# Substitutions in a minibinder against a CBS domain-containing protein

The target is a CBS domain-containing protein from Bdellovibrionota.

Target sequence: MQVSEVMHKGVSTVQIHDSIKKVAALMKREDIGAVPVYKNERPVGFVTDRDIVVSCVAHGHATDDPISHAMTRDIVFVREGDDITMATKIMRENQISRLLVVNESEQPVGMLTLQDLTKYSNDQNLKAETITEIKR

Starting binder sequence: SFAALLPMLRRVKNWTELFFAYLDFKEAAGDLDPEEVSEFLRAFLRAIREFFRRERRRRRRRQ

The two are predicted to dock like this:
Amino acid sequence: MQVSEVMHKGVSTVQIHDSIKKVAALMKREDIGAVPVYKNERPVGFVTDRDIVVSCVAHGHATDDPISHAMTRDIVFVREGDDITMATKIMRENQISRLLVVNESEQPVGMLTLQDLTKYSNDQNLKAETITEIKR
Amino acid sequence: SFAALLPMLRRVKNWTELFFAYLDFKEAAGDLDPEEVSEFLRAFLRAIREFFRRERRRRRRRQ
């Protein structure tokens, strides 16, 4: 079973030089709490609404500052043609519950969540093992 | 307006709403006396602590 068969299709992204305020506005408009950050055509980071608040309040960054000041570098992603068992392994190893999904050119095509995997899994051991690893 | 900001803080559901409450405060700050500023910041920090506490009781925030 490929990632593309279970993923949420479509994902909003931002560019590394977009302002913190612009990214927060996107999050509000689309009712999402996290977005991948791209530098041109390459995924370079990930930012959450928590990151934005912490950046501005704790570190004193202005809301006109680039999102790179708030983002976490080293984004983790999978390809849409990858097998879902690879995606499960990556989630366990990195202790994350959602992955950016890209095509062969690293363009964003969707998001894969732990919930997506549990909908299509008949293997109770895989489901239980994955949940336990993330909660750890 | 500042009169709406404090009740709004009690109703924020996520970090995004908290951020926009902060922006509204900054836009109003020139018109606020020191007690109003202090009151907002106390409520704002309380909201931050509550969100962190909820995250610690549940699974970690994703990527």
């Amino acid at each position: 079973m490929q990632v593309s068969e279970v993923m949420h299709k479509g994902v909003s992204t931002v560019q590394i030089h977009d302002s913190i305020k612009k990214v927060a506005a996107l999050m509000k408009r689309e009712d999402i709490g996290a977005v991948p950050v791209y530098k041109n055509e390459r995924p370079v980071g990930f930012v959450t609404d928590r990151d934005i608040v912490v950046s501005c309040v704790a570190h004193g960054h202005a809301t006109d500052d680039p999102i790179s000041h708030a983002m976490t570098r080293d984004i983790v992603f999978v390809r849409e043609g990858d097998d879902i068992t690879m995606a499960t392994k990556i989630m366990r190893e990195n202790q994350i519950s959602r992955l950016l999904v890209v095509n062969e050119s690293e363009q964003p095509v969707g998001m894969l969540t732990l919930q997506d995997l549990t909908k299509y899994s008949n293997d109770q051991n895989l489901k239980a093992e994955t949940i336990t690893e993330i909660k750890r | 307006s500042f009169a709406a900001l404090l009740p709004m803080l009690r109703r924020v559901k996520n970090w995004t709403e908290l951020f926009f409450a902060y922006l509204d405060f900054k836009e109003a700050a020139g018109d606020l006396d020191p007690e109003e500023v202090s009151e907002f910041l106390r409520a704002f920090l309380r909201a931050i602590r509550e969100f962190f506490r909820r995250e610690r009781r549940r699974r970690r925030r994703r990527q």

All structures and binding effects described here are computed, and none has been measured.

## F52H+R61E

Predicted binding deteriorates after F52H+R61E, so the starting design remains the running best. Binder F52, in helix 3, rests against target R50, whereas loop residue R61 has no stable partner. The mutant cannot be placed reliably on the target. The smaller, more polar histidine may cover the arginine less well, although the charge reversal at position 61 could also contribute.

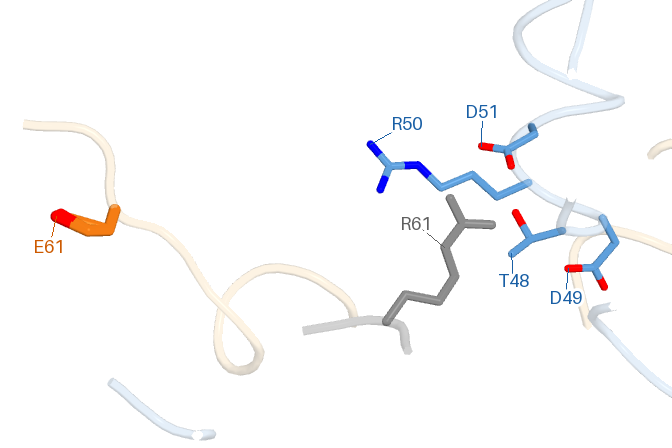
R61E overlaid on the earlier pose, with the old side chain gray, the new one orange, and target T48, D49, R50 and D51 blue. Each close-up shows one of several predicted models, with close polar atoms joined by dashes; the text follows the consensus of the predictions, so the two can differ.

## T16S+R62Y

The sequence containing T16S+R62Y is predicted to bind much more loosely than the running best. Binder T16, in helix 2, lies against target M27, K28 and D49 and hydrogen-bonds to D49, while loop residue R62 only grazes target F46 and T48. Serine keeps the hydroxyl but lacks a methyl group that may help seat it. The mutant's position is too uncertain to confirm this.

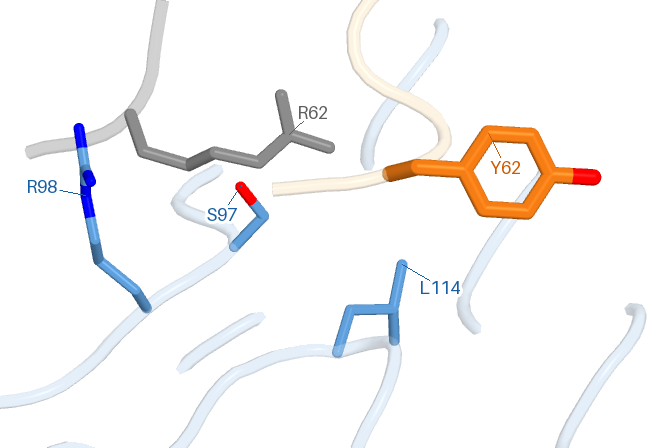
R62Y overlaid on the earlier pose, near target S97, R98 and L114.

## N14L+E55R

With N14L+E55R, the binder is expected to bind far less readily. Binder E55, in helix 3, forms a salt bridge with target R50, and loop residue N14 brushes target D49. No dependable arrangement emerges for the mutant. An arginine facing R50 plausibly turns attraction into repulsion, but its effect cannot be separated from that of the leucine.

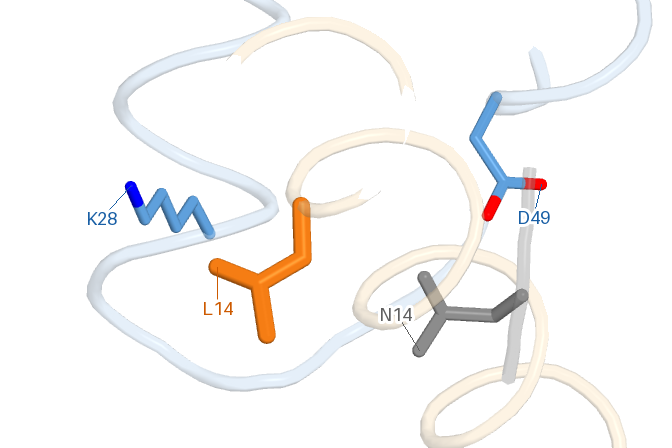
N14L overlaid on the earlier pose, near target K28 and D49.

## F19M+E55L

Should the binder carry F19M+E55L, its predicted affinity falls sharply. Binder F19, in helix 2, fills a largely hydrophobic patch formed by target I20, A24, I52, C56 and T63. The new contacts are unresolved, but flexible methionine may fill this patch less well than a ring, and leucine cannot form the salt bridge to target R50.

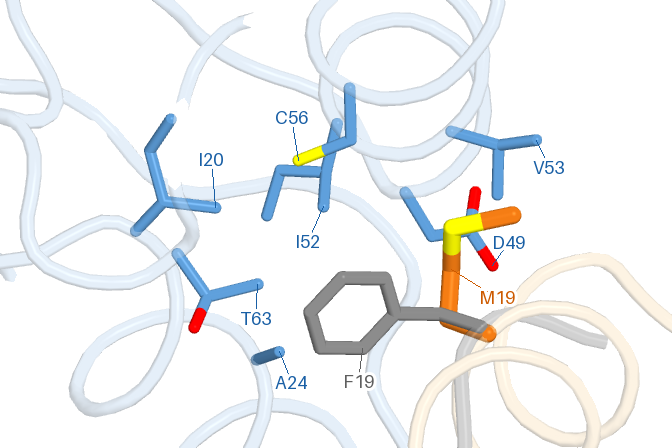
F19M overlaid on the earlier pose, among target I20, A24, I52, C56 and T63.

## L23E+F44M

Modelled binding weakens after L23E+F44M. Binder L23, in helix 2, leans on target K21 and T63, and F44, in helix 3, covers target V57. Glutamate might seem a natural partner for K21, yet the mutant yields no trustworthy complex showing such a pair. Nonpolar contact may matter more here than charge, or the missing ring over V57 may be responsible.

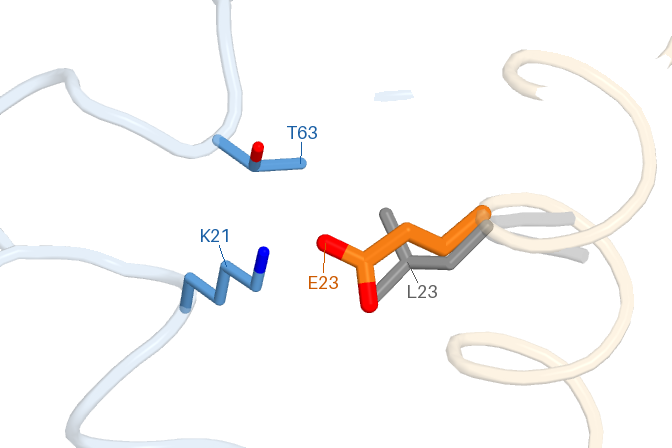
L23E beside target K21 and T63.

## F20N+Q63K

The F20N+Q63K sequence is computed to bind far more loosely. Binder F20, in helix 2, lies across target A24, A25 and K28. The binder's terminal Q63 nestles against target F46, V76 and I96 and hydrogen-bonds to the backbone of V76 and R98. The mutant's placement is uncertain, but asparagine probably covers the alanines poorly, and lysine cannot both donate and accept hydrogen bonds through its side chain as glutamine can.

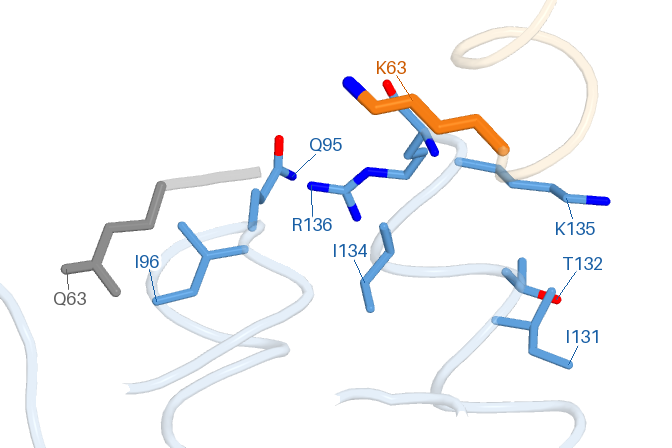
Q63K overlaid on the earlier pose, near target Q95, I96, I134 and K135.

## I48A+R59K

Given I48A+R59K, the binder is predicted to engage the target less readily. Binder I48, in helix 3, only just reaches target V53 and V57, and loop residue R59 makes no lasting contact. Since lysine preserves the charge, shortening position 48 is the likelier cause. With such faint original contacts and no reliable model of the new ones, however, the loss is not well explained.

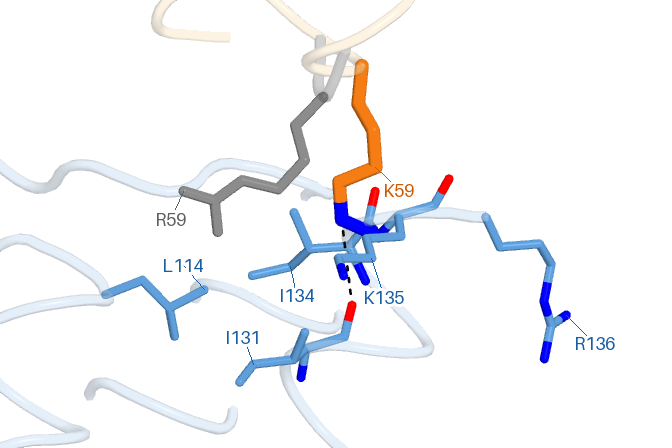
R59K with target L114, I131, I134, K135 and R136.

## T16Y+K26S

If the binder carries T16Y+K26S, its expected affinity drops steeply. Both positions lie in helix 2, where K26 merely skims target T63 and T16 fits closely against target M27, K28 and D49. Tyrosine may be too bulky to preserve the hydrogen bonds to D49, although the mutant has no well-defined position. Mutants with smaller and larger residues at 16 both fare badly, suggesting a site suited to threonine.

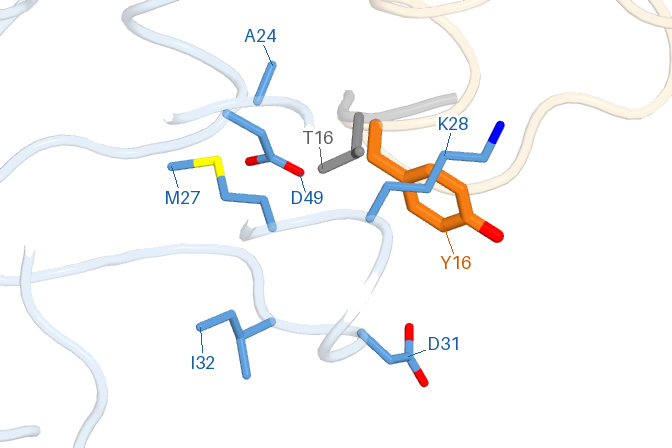
T16Y overlaid on the earlier pose, among target M27, K28, I32 and D49.

## F19M+F44I

Computed binding deteriorates greatly after F19M+F44I. The binder gives up one ring in the patch around target I20 and I52 and another over target V57, and the resulting complex is poorly defined. Both replacements are hydrophobic, which suggests that size or shape also matters at one or both sites.

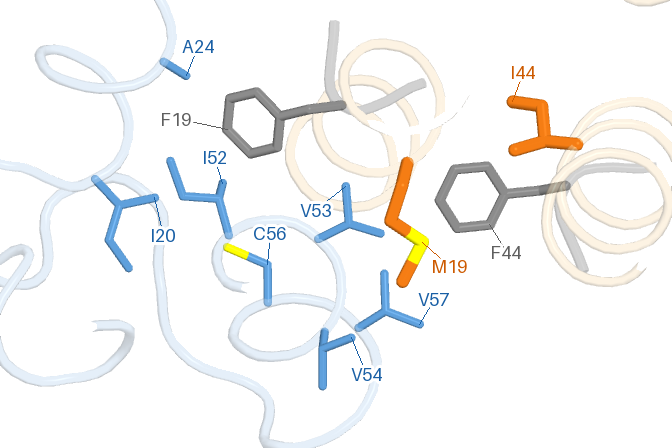
F19M+F44I overlaid on the earlier pose, with target I20, A24, I52, V53 and V57.

## F20L+L23E

The sequence with F20L+L23E is expected to hold the target much less tightly. These binder residues occupy successive turns of helix 2 and together cover target K21, A24, A25, K28 and T63. Their replacements cannot be located with confidence. Leucine may lack the broad face needed over the small alanines, while glutamate puts a charge into a packed surface.

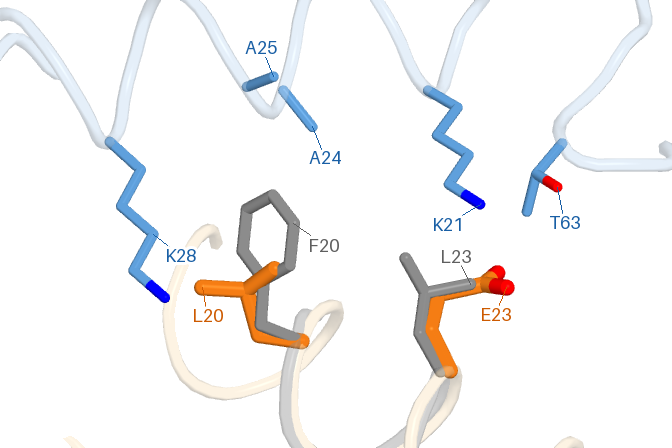
F20L+L23E overlaid on the earlier pose, with target K21, A24, A25, K28 and T63.

## F19M+E55F

Bearing F19M+E55F, the binder is modelled as binding far less readily, with no settled orientation. Phenylalanine at 55 could in principle stack on target R50, but it forfeits the salt bridge. Each mutant containing F19M suffers a large loss, which casts suspicion on removing the ring from the target's I20 and I52 patch without isolating that effect.

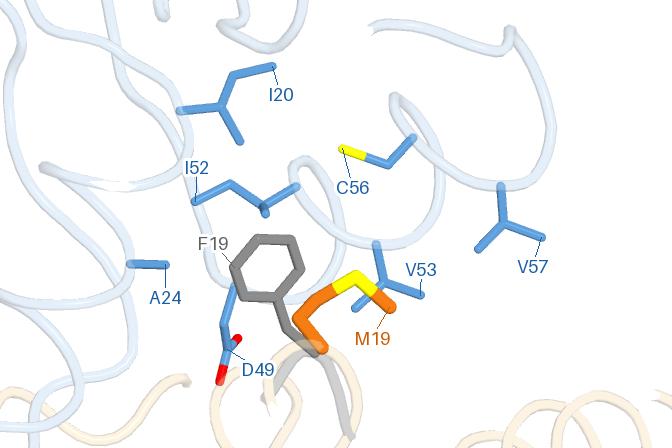
F19M overlaid on the earlier pose, among target I20, A24, I52, V53 and C56.

## N14D+R59A

Should the binder carry N14D+R59A, its computed affinity falls. Of these loop residues, N14 lightly meets target D49 and R59 has no regular partner, so the original contacts explain little, and the new ones are uncertain. An aspartate near D49 may be repelled, and both substitutions make the binder less positive.

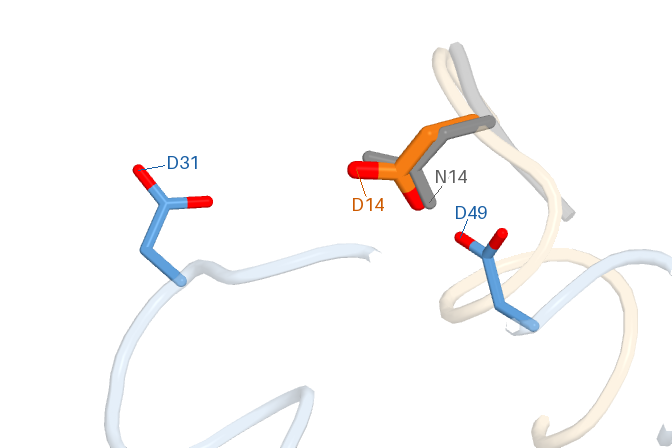
N14D near target D31 and D49.

## F19H+F20I

Predicted binding worsens markedly after F19H+F20I. The binder's adjacent phenylalanines share target A24 and extend toward I52 on one side and K28 on the other. The mutant gives no credible binding geometry. Histidine is more polar, and branched isoleucine is shorter and not flat, so the pair probably matches this surface poorly.

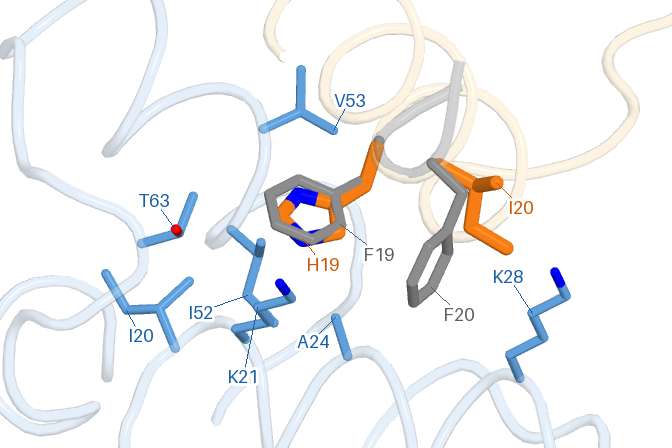
F19H+F20I overlaid on the earlier pose, with target I20, A24, K28 and I52.

## F44A+E55D

The sequence containing F44A+E55D is predicted to bind far more loosely, and the starting design is still the running best. Alanine removes the binder ring that covers target V57, while aspartate keeps the charge facing target R50 on a shorter side chain. Lost packing and reduced reach are both possible causes, and the uncertain complex does not distinguish them.

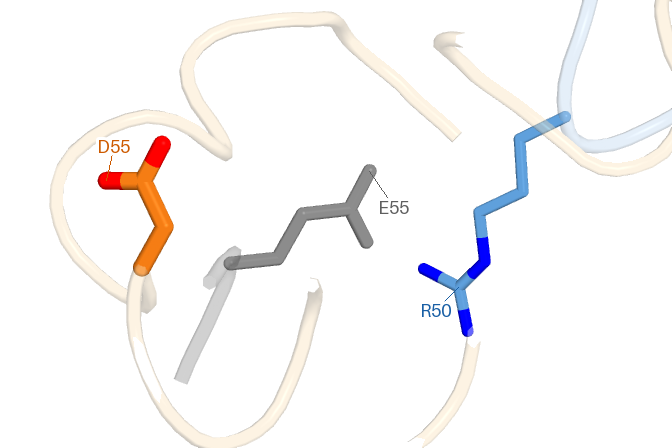
E55D overlaid on the earlier pose, beside target R50.

## R11E+I48M

With R11E+I48M, the binder is predicted to bind more readily, and this mutant becomes the running best. Binder position 11, in helix 1, has no persistent target contact before or after. Where I48 only grazes target V53 and V57, M48 settles against V53, and binder F44 gains contact with V53 too. The longer, unbranched methionine plausibly closes a gap, consistent with the loss in the mutant containing I48A. An indirect contribution from R11E remains possible.

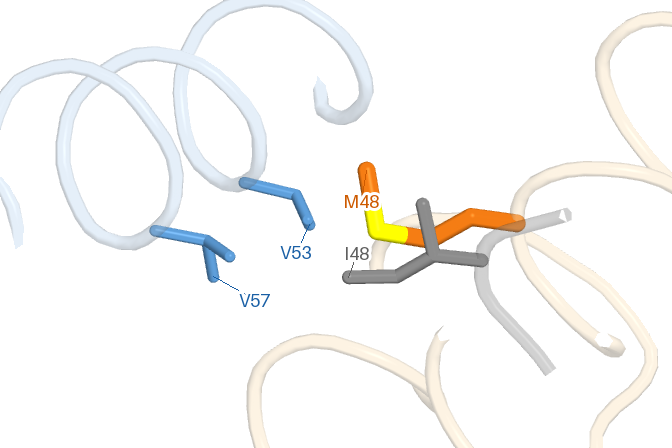
I48M beside target V53 and V57.

## K26Q+E55D

When K26Q+E55D is added to R11E+I48M, predicted affinity rises greatly, and both substitutions are carried forward. Binder K26 has no steady partner in the running best, whereas Q26 lightly touches target T63. D55 retains the salt bridge to target R50. Elsewhere, binder R60 gains a salt bridge to target D49, binder Q63 adds a hydrogen bond from its backbone to that of target S97, and binder T16 loses its packing against D49 but keeps its hydrogen bonds.

The shorter acid may shift helix 3 so that the tail sits better. The earlier loss with F44A+E55D could then reflect F44A or the different background. Neither mutant isolates E55D, so the gain belongs to the pair.

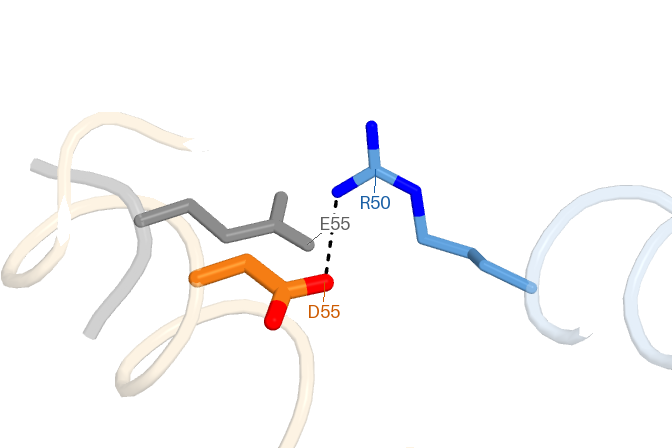
E55D beside target R50.

## R11E+K26Q+I48M+E55D

The best design overall carries these four substitutions and is predicted to bind far better than the start, in a confidently modelled complex.

Final binder sequence: SFAALLPMLREVKNWTELFFAYLDFQEAAGDLDPEEVSEFLRAFLRAMREFFRRDRRRRRRRQ

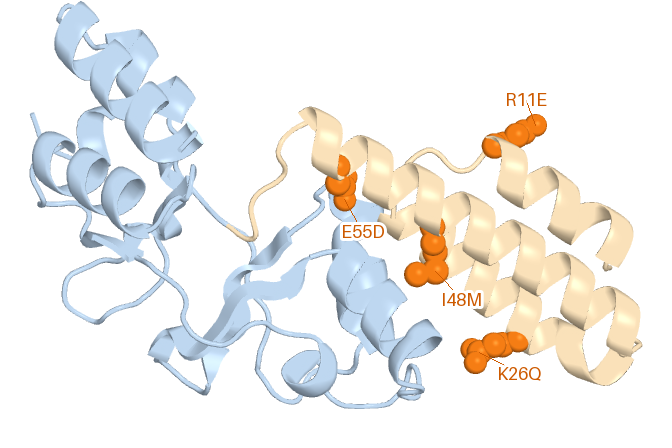
The final complex, with the target pale blue, the binder pale orange, and the side chains that differ from the start as orange spheres.

The predictions favor an aromatic and hydrophobic face on binder helix 2. F19 occupies the patch around target I20, A24 and I52, F20 covers target A24, A25 and K28, and L23 meets target K21 and T63. Threonine suits position 16, where it hydrogen-bonds to target D49. Binder W15 lies against target D49, R50 and V53, and binder Y22 against V57, although no mutant tests either.

On helix 3, the predictions favor large nonpolar side chains, F44 and M48, over target V53 and V57. Target R50 is best served by the binder's F52 ring together with an acid at 55, aspartate in the best design. In the binder's tail, R60 pairs with target D49, R61 contacts target I134, and Q63 hydrogen-bonds to the target backbone at V76, S97 and R98.

Because the substitutions come in pairs, advice on any single position is an inference. With that limit, the predictions argue against replacing the interface phenylalanines even with other hydrophobic residues, resizing T16, shortening position 48, placing an acid at 14 or 23, exchanging Q63 for lysine, or removing the negative charge opposite target R50.